Interviewer: What is the target, and where does the binder sit on it?

Designer: It is a core-binding (CB) domain-containing protein from Enterocloster, possibly just one domain of it. The binder, a nanobody, covers a mostly helical surface. Every structure and outcome here comes from computed models of the complex, not from measurement.

Interviewer: Here is the target: MIKEFVNYISSKEASDDTIKDYQLALNKIESDCNQDLNNISQDTLKEYIHRMKSAGLTLTTVKHRFYILLAYYKWAVASKYIDVNPVEGIMSEVDKWYAMA

And the starting nanobody: DVQLVESGGGLVQPGGSLRLSCAASGRTRGLYAMGWFRQAPGKEREFVVAIPVLFDDFDAVSLEGRFTISRDNAKNTVYLQINSLRPEDTAVYYCASLRRFGDLFDWREEDIDYWGQGTLVTVSS

Folding the sequences together gives this model.
């Protein structure tokens, strides 16, 4: 579904840099979690915050990745590819989960 | 080719609230994000908050504490709600926007494509 999402943001006239960076980030997250984005659970995403902190990523970088995920999942729900947004309920708590890592 | 016009600044008392507006006009299609900077007297201009405007589904973002950014897509307008105002919030608040992908949490002045002229917020003691 990443390709379909990239087509969506291209239709909104996103810059080439925006398209490239979203595609790279979404592919990276899928690789890091070893799961298709549409199958990733909320618990996996909470654990991913810990892994990113352990790898030296700043809170700002982690929040940025979660905003990319939020944009993808909002689109995926609106497009009926998935029923539930797994970032829902943890987006407002990313700072908390990062601090606890 | 994009004009940003802020409004809503003024004099407020400590503990009060204020809502700033920024209306975008011109070639606004393809804008990635809009956001706010502020500059207190004698200080460097600092990033406050940003929201993606490229996507349809981002209507409000509360990053932490007293600041909430939201948008009205129909009007190409973003809002900054500032609650529990403190004297140290006294500053000129600038609307900013960019077309290219950027970090939504740590904007640098050199990366911004468009600036508003600013609106003054004064928090009296």
């Amino acid at each position: 579904m990443i390709k379909e999402f990239v087509n969506y943001i291209s239709s909104k006239e996103a810059s080439d840099d925006t398209i490239k960076d979203y595609q790279l980030a979404l592919n990276k997250i899928e690789s890091d979690c070893n799961q298709d984005l549409n199958n990733i659970s909320q618990d996996t995403l909470k654990e991913y915050i810990h892994r990113m902190k352990s790898a030296g990523l700043t809170l700002t970088t982690v929040k940025h990745r979660f905003y990319i995920l939020l944009a993808y999942y909002k689109w995926a729900v609106a497009s009926k590819y998935i029923d539930v947004n797994p970032v829902e309920g943890i987006m407002s708590e990313v700072d908390k989960w990062y601090a606890m890592a | 080719d994009v004009q940003l016009v802020e409004s809503g600044g003024g004099l407020v008392q400590p503990g009060g609230s204020l809502r700033l507006s920024c209306a975008a006009s011109g070639r606004t299609r393809g804008l990635y994000a809009m956001g706010w900077f502020r500059q207190a007297p004698g200080k460097e201009r600092e990033f406050v908050v940003a929201i993606p405007v490229l996507f349809d589904d981002f209507d409000a973002v509360s990053l932490e504490g007293r600041f909430t950014i939201s948008r009205d897509n129909a009007k190409n307008t973003v809002y900054l709600q500032i609650n529990s105002l403190r004297p140290e919030d006294t500053a000129v608040y600038y609307c900013a926007s960019l077309r290219r992908f950027g970090d939504l949490f740590d904007w640098r002045e050199e990366d911004i494509d468009y600036w508003g002229q600013g609106t003054l917020v004064t928090v009296s003691s």

Which residues meet?

Designer: Numbering sequentially along each chain, CDR1 reaches target E13 and Y22, CDR2 lies across I9, K12, A71 and K74, and CDR3 covers T18, H64 and Y67. Each mutant is built on and compared with the current lead, initially this starting design.

Interviewer: Is Y32R likely to harm binding?

Designer: Yes, the predicted harm is large. Binder Y32, in CDR1, packs against target T18 and Y22 and hydrogen-bonds to Y22. With arginine the complex cannot be placed confidently, so I can only infer that a flexible, charged chain replaces the ring poorly.

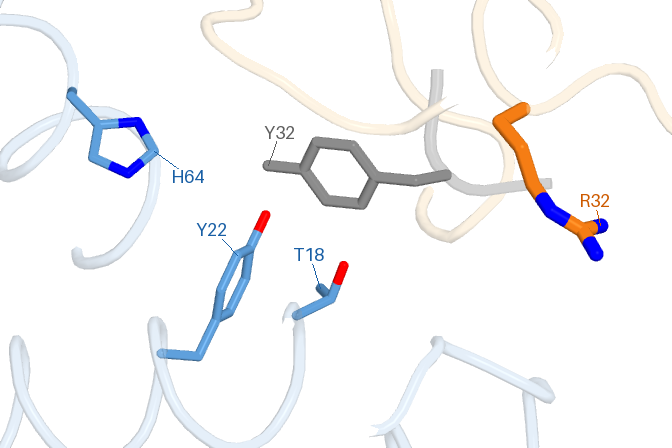
Y32R near target T18, Y22 and H64, with the old side chain gray, the new one orange and target residues blue. These views use one predicted model apiece and draw its polar contacts as dashes; the description keeps to bonds found in a majority of the models.

Interviewer: What affinity change is expected for F58M/G102K/D103N?

Designer: A large predicted increase, making this the current lead. In CDR2, M58 keeps phenylalanine's contact with target L70 and A71 but leaves Y67 and K74. In CDR3, position 102 only grazes target H64 before and after. N103 packs on H64 and hydrogen-bonds to the target's T60 backbone, which an amide can do as a donor and aspartate cannot. Binder L104 also gains a backbone hydrogen bond to H64. No single substitution can take the credit.

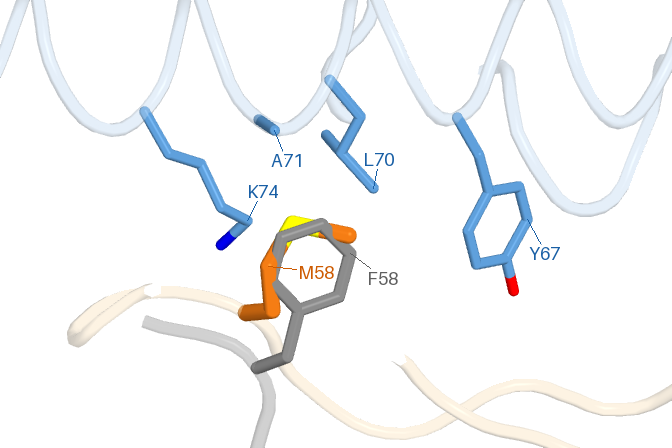
F58M beside target Y67, L70, A71 and K74.

Interviewer: If G30I goes in, what happens?

Designer: Predicted binding falls sharply. Binder G30 makes a backbone-to-backbone hydrogen bond with target K12. Isoleucine holds no steady contact, and neighbouring R29 loses its bond to the target's S11 backbone. This CDR1 turn may need glycine's flexibility.

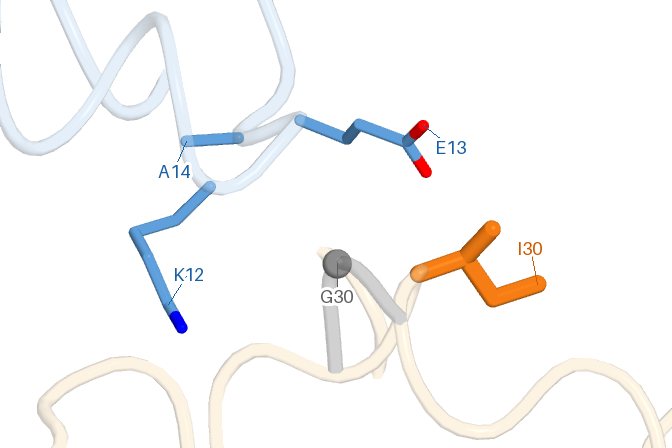
G30I near target K12, E13 and A14.

Interviewer: Would you sort D57Y as stronger, weaker or unchanged?

Designer: Essentially unchanged in the prediction, so it isn't kept. Binder D57 touches target K74, while tyrosine also reaches Y8, W75 and A78. Binder L54 loses target I9, however. A wider footprint is not automatically a better one.

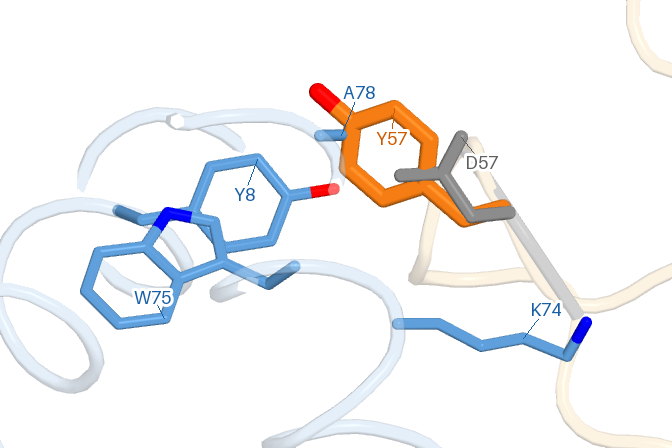
D57Y with target Y8, K74, W75 and A78.

Interviewer: Is L54T/D56V/M58L a favourable change?

Designer: No, it is predicted to be very unfavourable. L54 packs on target I9, K12 and A14, whereas threonine merely brushes the latter two. V56 touches target A71 but gives up aspartate's salt bridge to K12 and backbone bond to Y8. Position 58 shifts from target L70 and A71 to Y67 and K74. CDR1 loses hydrogen bonds too, and the blame cannot be divided.

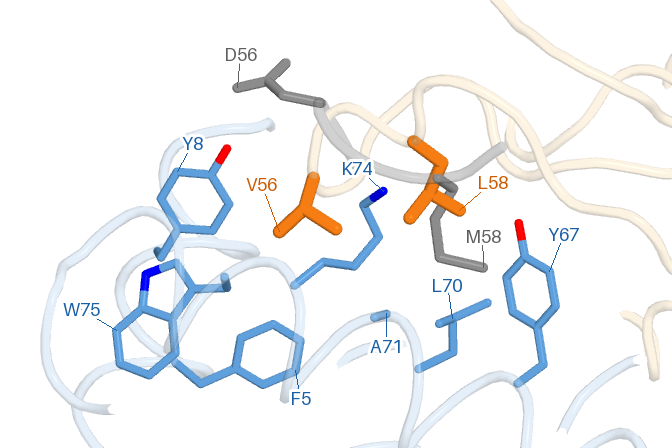
M58L and D56V among target Y8, Y67, L70, A71 and K74.

Interviewer: Is R29H/L104Y/F105Y likely to be harmful?

Designer: Yes, severely so in the model. H29 still touches target E13 but lacks arginine's salt bridge and its bond to the S11 backbone. Both new tyrosines keep target Y67 but lose H64, and Y105 also loses T60. CDR3 may accommodate the larger, more polar side chains poorly, though the histidine alone could explain the drop.

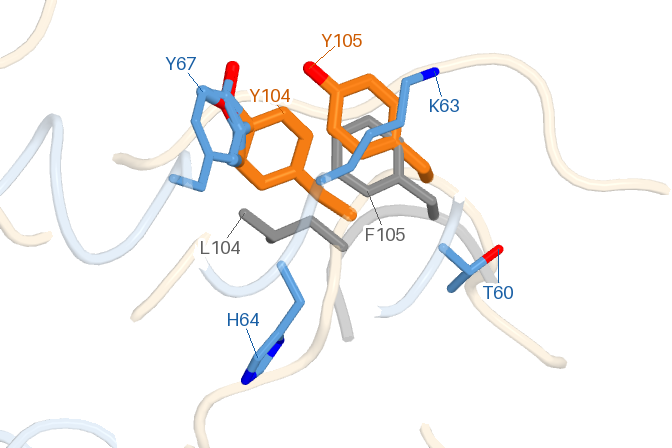
F105Y and L104Y against target T60, K63, H64 and Y67.

Interviewer: What is the expected affinity change for F101K?

Designer: A predicted decrease. Binder F101 nestles among target T18, D21, Y22, H64 and I68, with its backbone hydrogen-bonded to T18. Lysine retains only contact with D21. Despite that nearby acid, the pocket seems to prefer a hydrophobic occupant.

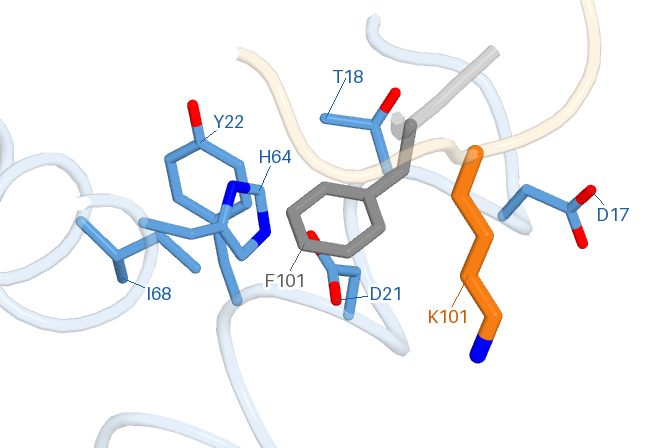
F101K among target T18, D21, Y22, H64 and I68.

Interviewer: Suppose we introduce N103W. What happens?

Designer: Modelled binding drops steeply. Tryptophan packs on target T61 and H64 but loses asparagine's bond to the T60 backbone. Binder L104 and F105 both come away from H64, suggesting that the bulky ring displaces the loop.

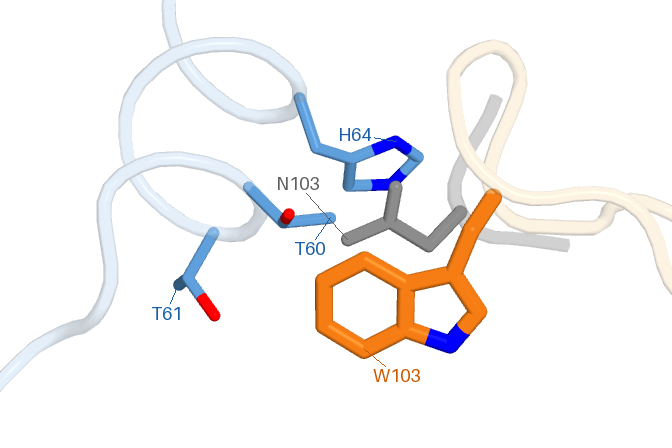
N103W beside target T60, T61 and H64.

Interviewer: Stronger, weaker or no change for D56N?

Designer: A weaker binder, by prediction. Aspartate's salt bridge with target K12 becomes a neutral hydrogen bond, and the backbone bond to target Y8 goes. The side chains are similar in shape, so the charge probably matters.

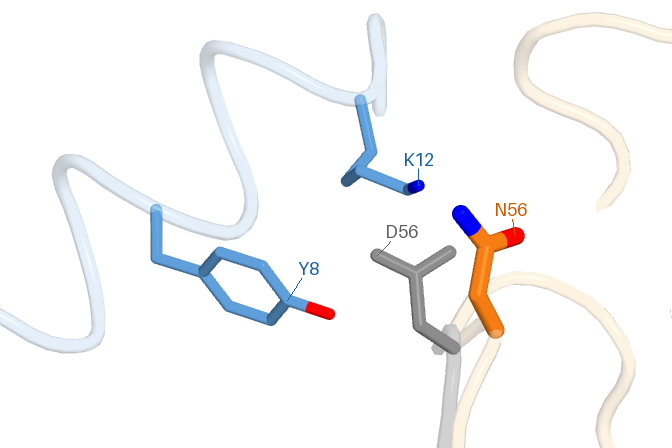
D56N with target Y8 and K12.

Interviewer: Could you say whether G30V is favourable?

Designer: It is computed to be strongly unfavourable. As with isoleucine, the backbone bond to target K12 disappears, as does binder R29's bond to S11. Binder L54 also slips off target I9 and K12. Both residues branch close to the backbone, which this turn apparently resists.

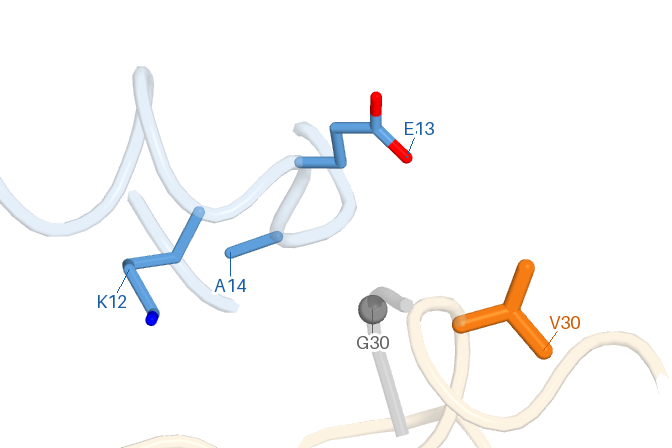
G30V near target K12, E13 and A14.

Interviewer: Is F105I likely to hurt?

Designer: Yes, a large loss is predicted. Isoleucine keeps target K63, H64 and Y67 but loses T60, and binder N103 and L104 lose their hydrogen bonds to target T60 and H64. The flat phenyl ring may brace this stretch of CDR3.

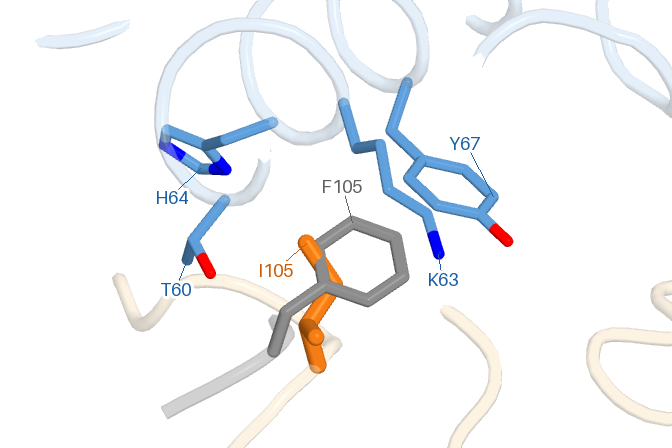
F105I against target T60, K63, H64 and Y67.

Interviewer: What affinity change do you expect from F101L?

Designer: A large predicted increase, and it becomes the current lead. Leucine keeps the backbone bond to target T18 and all the packing except I68. Binder D59 and R99 gain backbone hydrogen bonds to target Y67 and T18 respectively, while G30 and Y32 lose their hydrogen bonds. Perhaps a smaller side chain that is still hydrophobic lets the loops settle better.

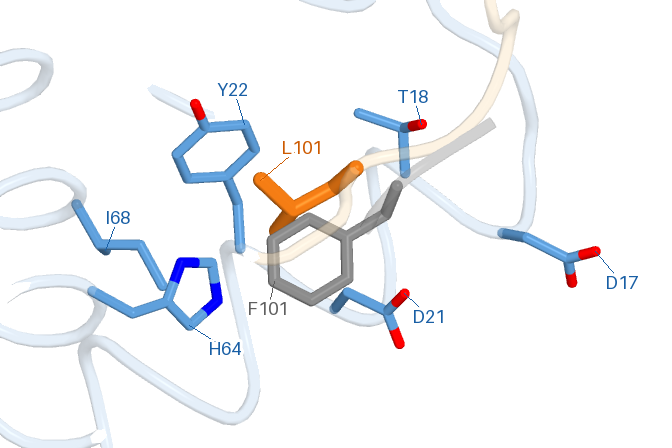
F101L among target T18, D21, Y22, H64 and I68.

Interviewer: What happens if R29H goes in alone?

Designer: Predicted binding decreases greatly. Histidine touches target E13 but forms no salt bridge, and a regained bridge between binder D56 and target K12 doesn't compensate. Shorter and mostly uncharged, histidine seems a poor partner for this glutamate.

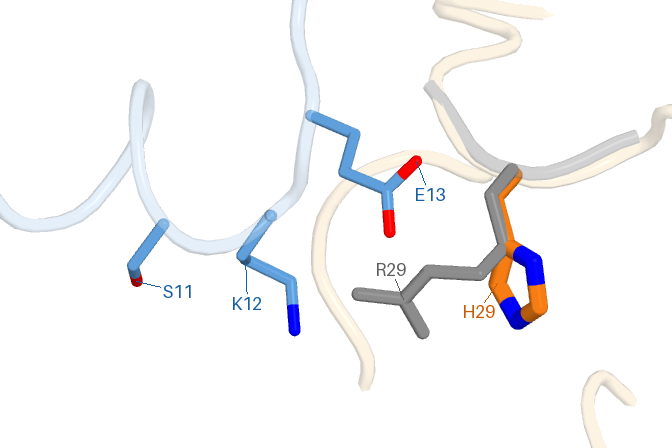
R29H near target S11, K12 and E13.

Interviewer: Which bin does D57R fall into: stronger, weaker or unchanged?

Designer: Much weaker, as modelled. Either residue only skims target K74, so the contacts don't explain it. Repulsion from that lysine is plausible, and would fit neutral tyrosine being tolerated.

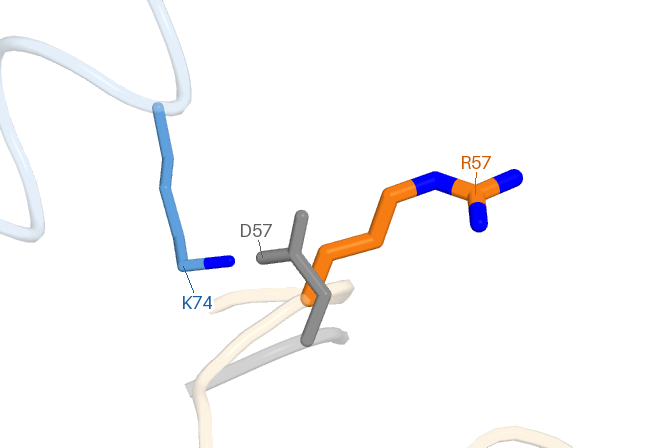
D57R beside target K74.

Interviewer: Is V53T/L101F/N103G favourable?

Designer: No, the prediction is far worse. Position 53 has no steady target contact either way. F101 gains target I68 but loses D21, and G103 gives up the bond to the target's T60 backbone. Reversing the helpful leucine substitution probably contributes, but this mutant cannot separate the effects.

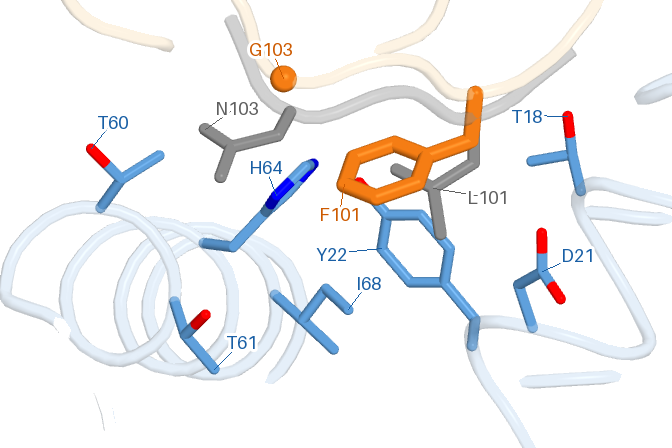
L101F and N103G with target T18, Y22, T60, H64 and I68.

Interviewer: Is L98T likely to be harmful?

Designer: No, it is predicted to be beneficial, and becomes the current lead. Neither residue at this CDR3 position steadily touches the target, so contacts offer no explanation. An indirect effect on loop shape is possible.

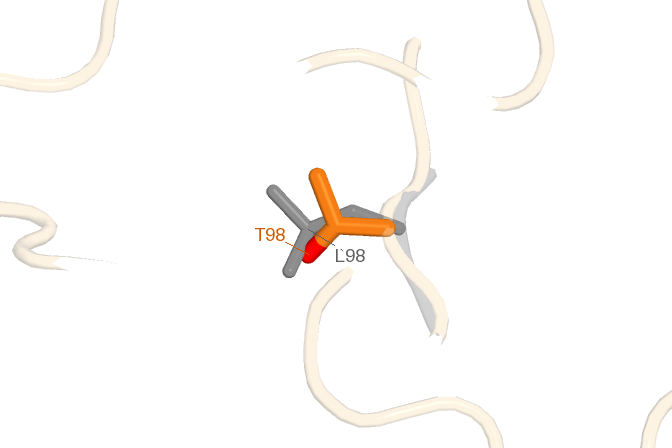
L98T, with no target residue close enough to be drawn.

Interviewer: What is the expected affinity change for F55Q?

Designer: None to speak of in the prediction, so F55 stays. The ring packs on target F5, Y8, I9, Y22 and A71. Glutamine keeps Y8 and A71 and hydrogen-bonds to the A71 backbone, while binder L54 picks up target I9 and K12. Those gains may offset the lost hydrophobic packing.

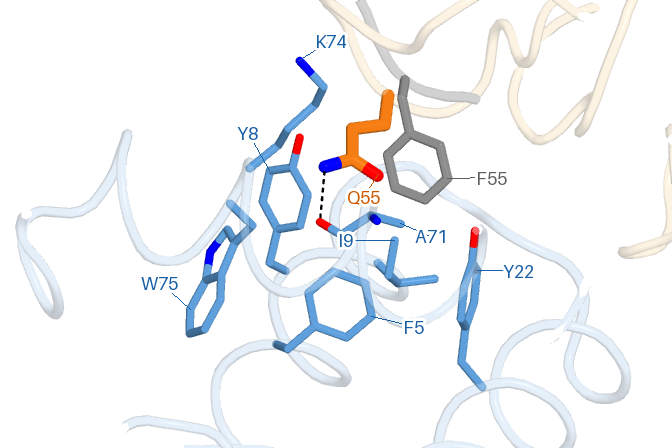
F55Q among target F5, Y8, I9, Y22 and A71.

Interviewer: And if R29L/M58F/R100N is introduced?

Designer: Predicted binding falls heavily, and no reliable pose emerges. In the current lead, R29 forms a salt bridge with target E13, R100 pairs with D17 and D21, and M58 packs on Y67, L70, A71 and K74. Removing both positive charges is a plausible cause, but I can't isolate it from the returning phenylalanine.

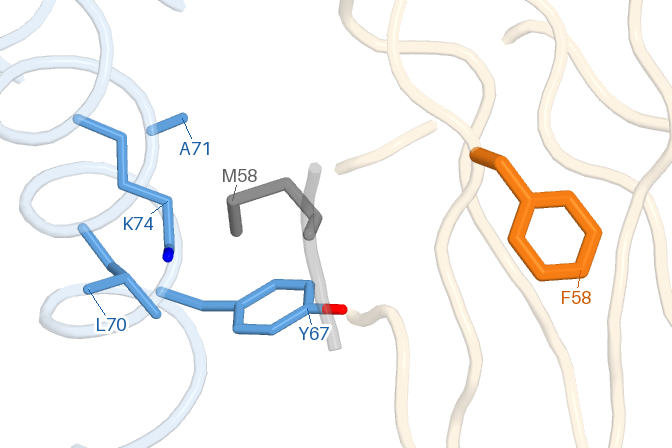
M58F, laid onto the earlier design's pose, beside target Y67, L70, A71 and K74.

Interviewer: Which design comes out best overall?

Designer: The one carrying F58M/L98T/F101L/G102K/D103N. It is predicted to bind far better than the start, with a confidently modelled interface.

Its sequence is: DVQLVESGGGLVQPGGSLRLSCAASGRTRGLYAMGWFRQAPGKEREFVVAIPVLFDDMDAVSLEGRFTISRDNAKNTVYLQINSLRPEDTAVYYCASTRRLKNLFDWREEDIDYWGQGTLVTVSS

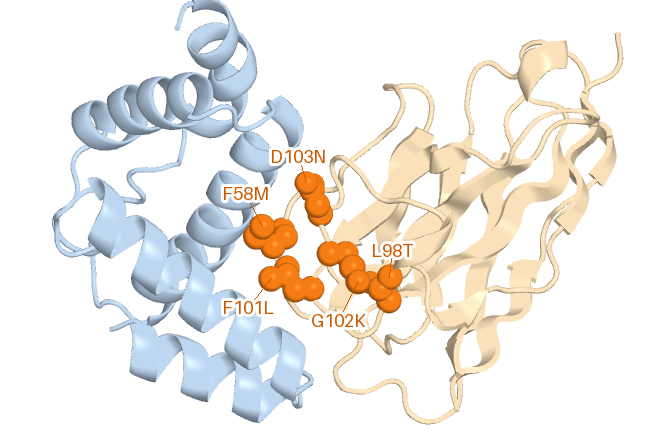
The whole final complex, target pale blue and binder pale orange, with side chains that differ from the start as orange spheres.

Interviewer: So what does this target want from a binder?

Designer: The predictions favor hydrophobic packing flanked by matched charges. That means leucine at binder 101, in the pocket by target T18, Y22 and H64, with F105 against H64 and Y67, and Y32 against Y22. N103 supplies a compact hydrogen-bond donor for the target's T60 backbone. R29 should face target E13, and an acid at 56 suits K12. M58 on the target's L70 patch and R100 by D17 and D21 belong to the best design, though neither is tested alone. Threonine is favored at 98 for unclear reasons, while 55 tolerates glutamine and 57 tyrosine.

The predictions argue against branched residues in place of G30, tryptophan at 103, isoleucine at 105, histidine at 29, and positive charge at 32, 57 or 101.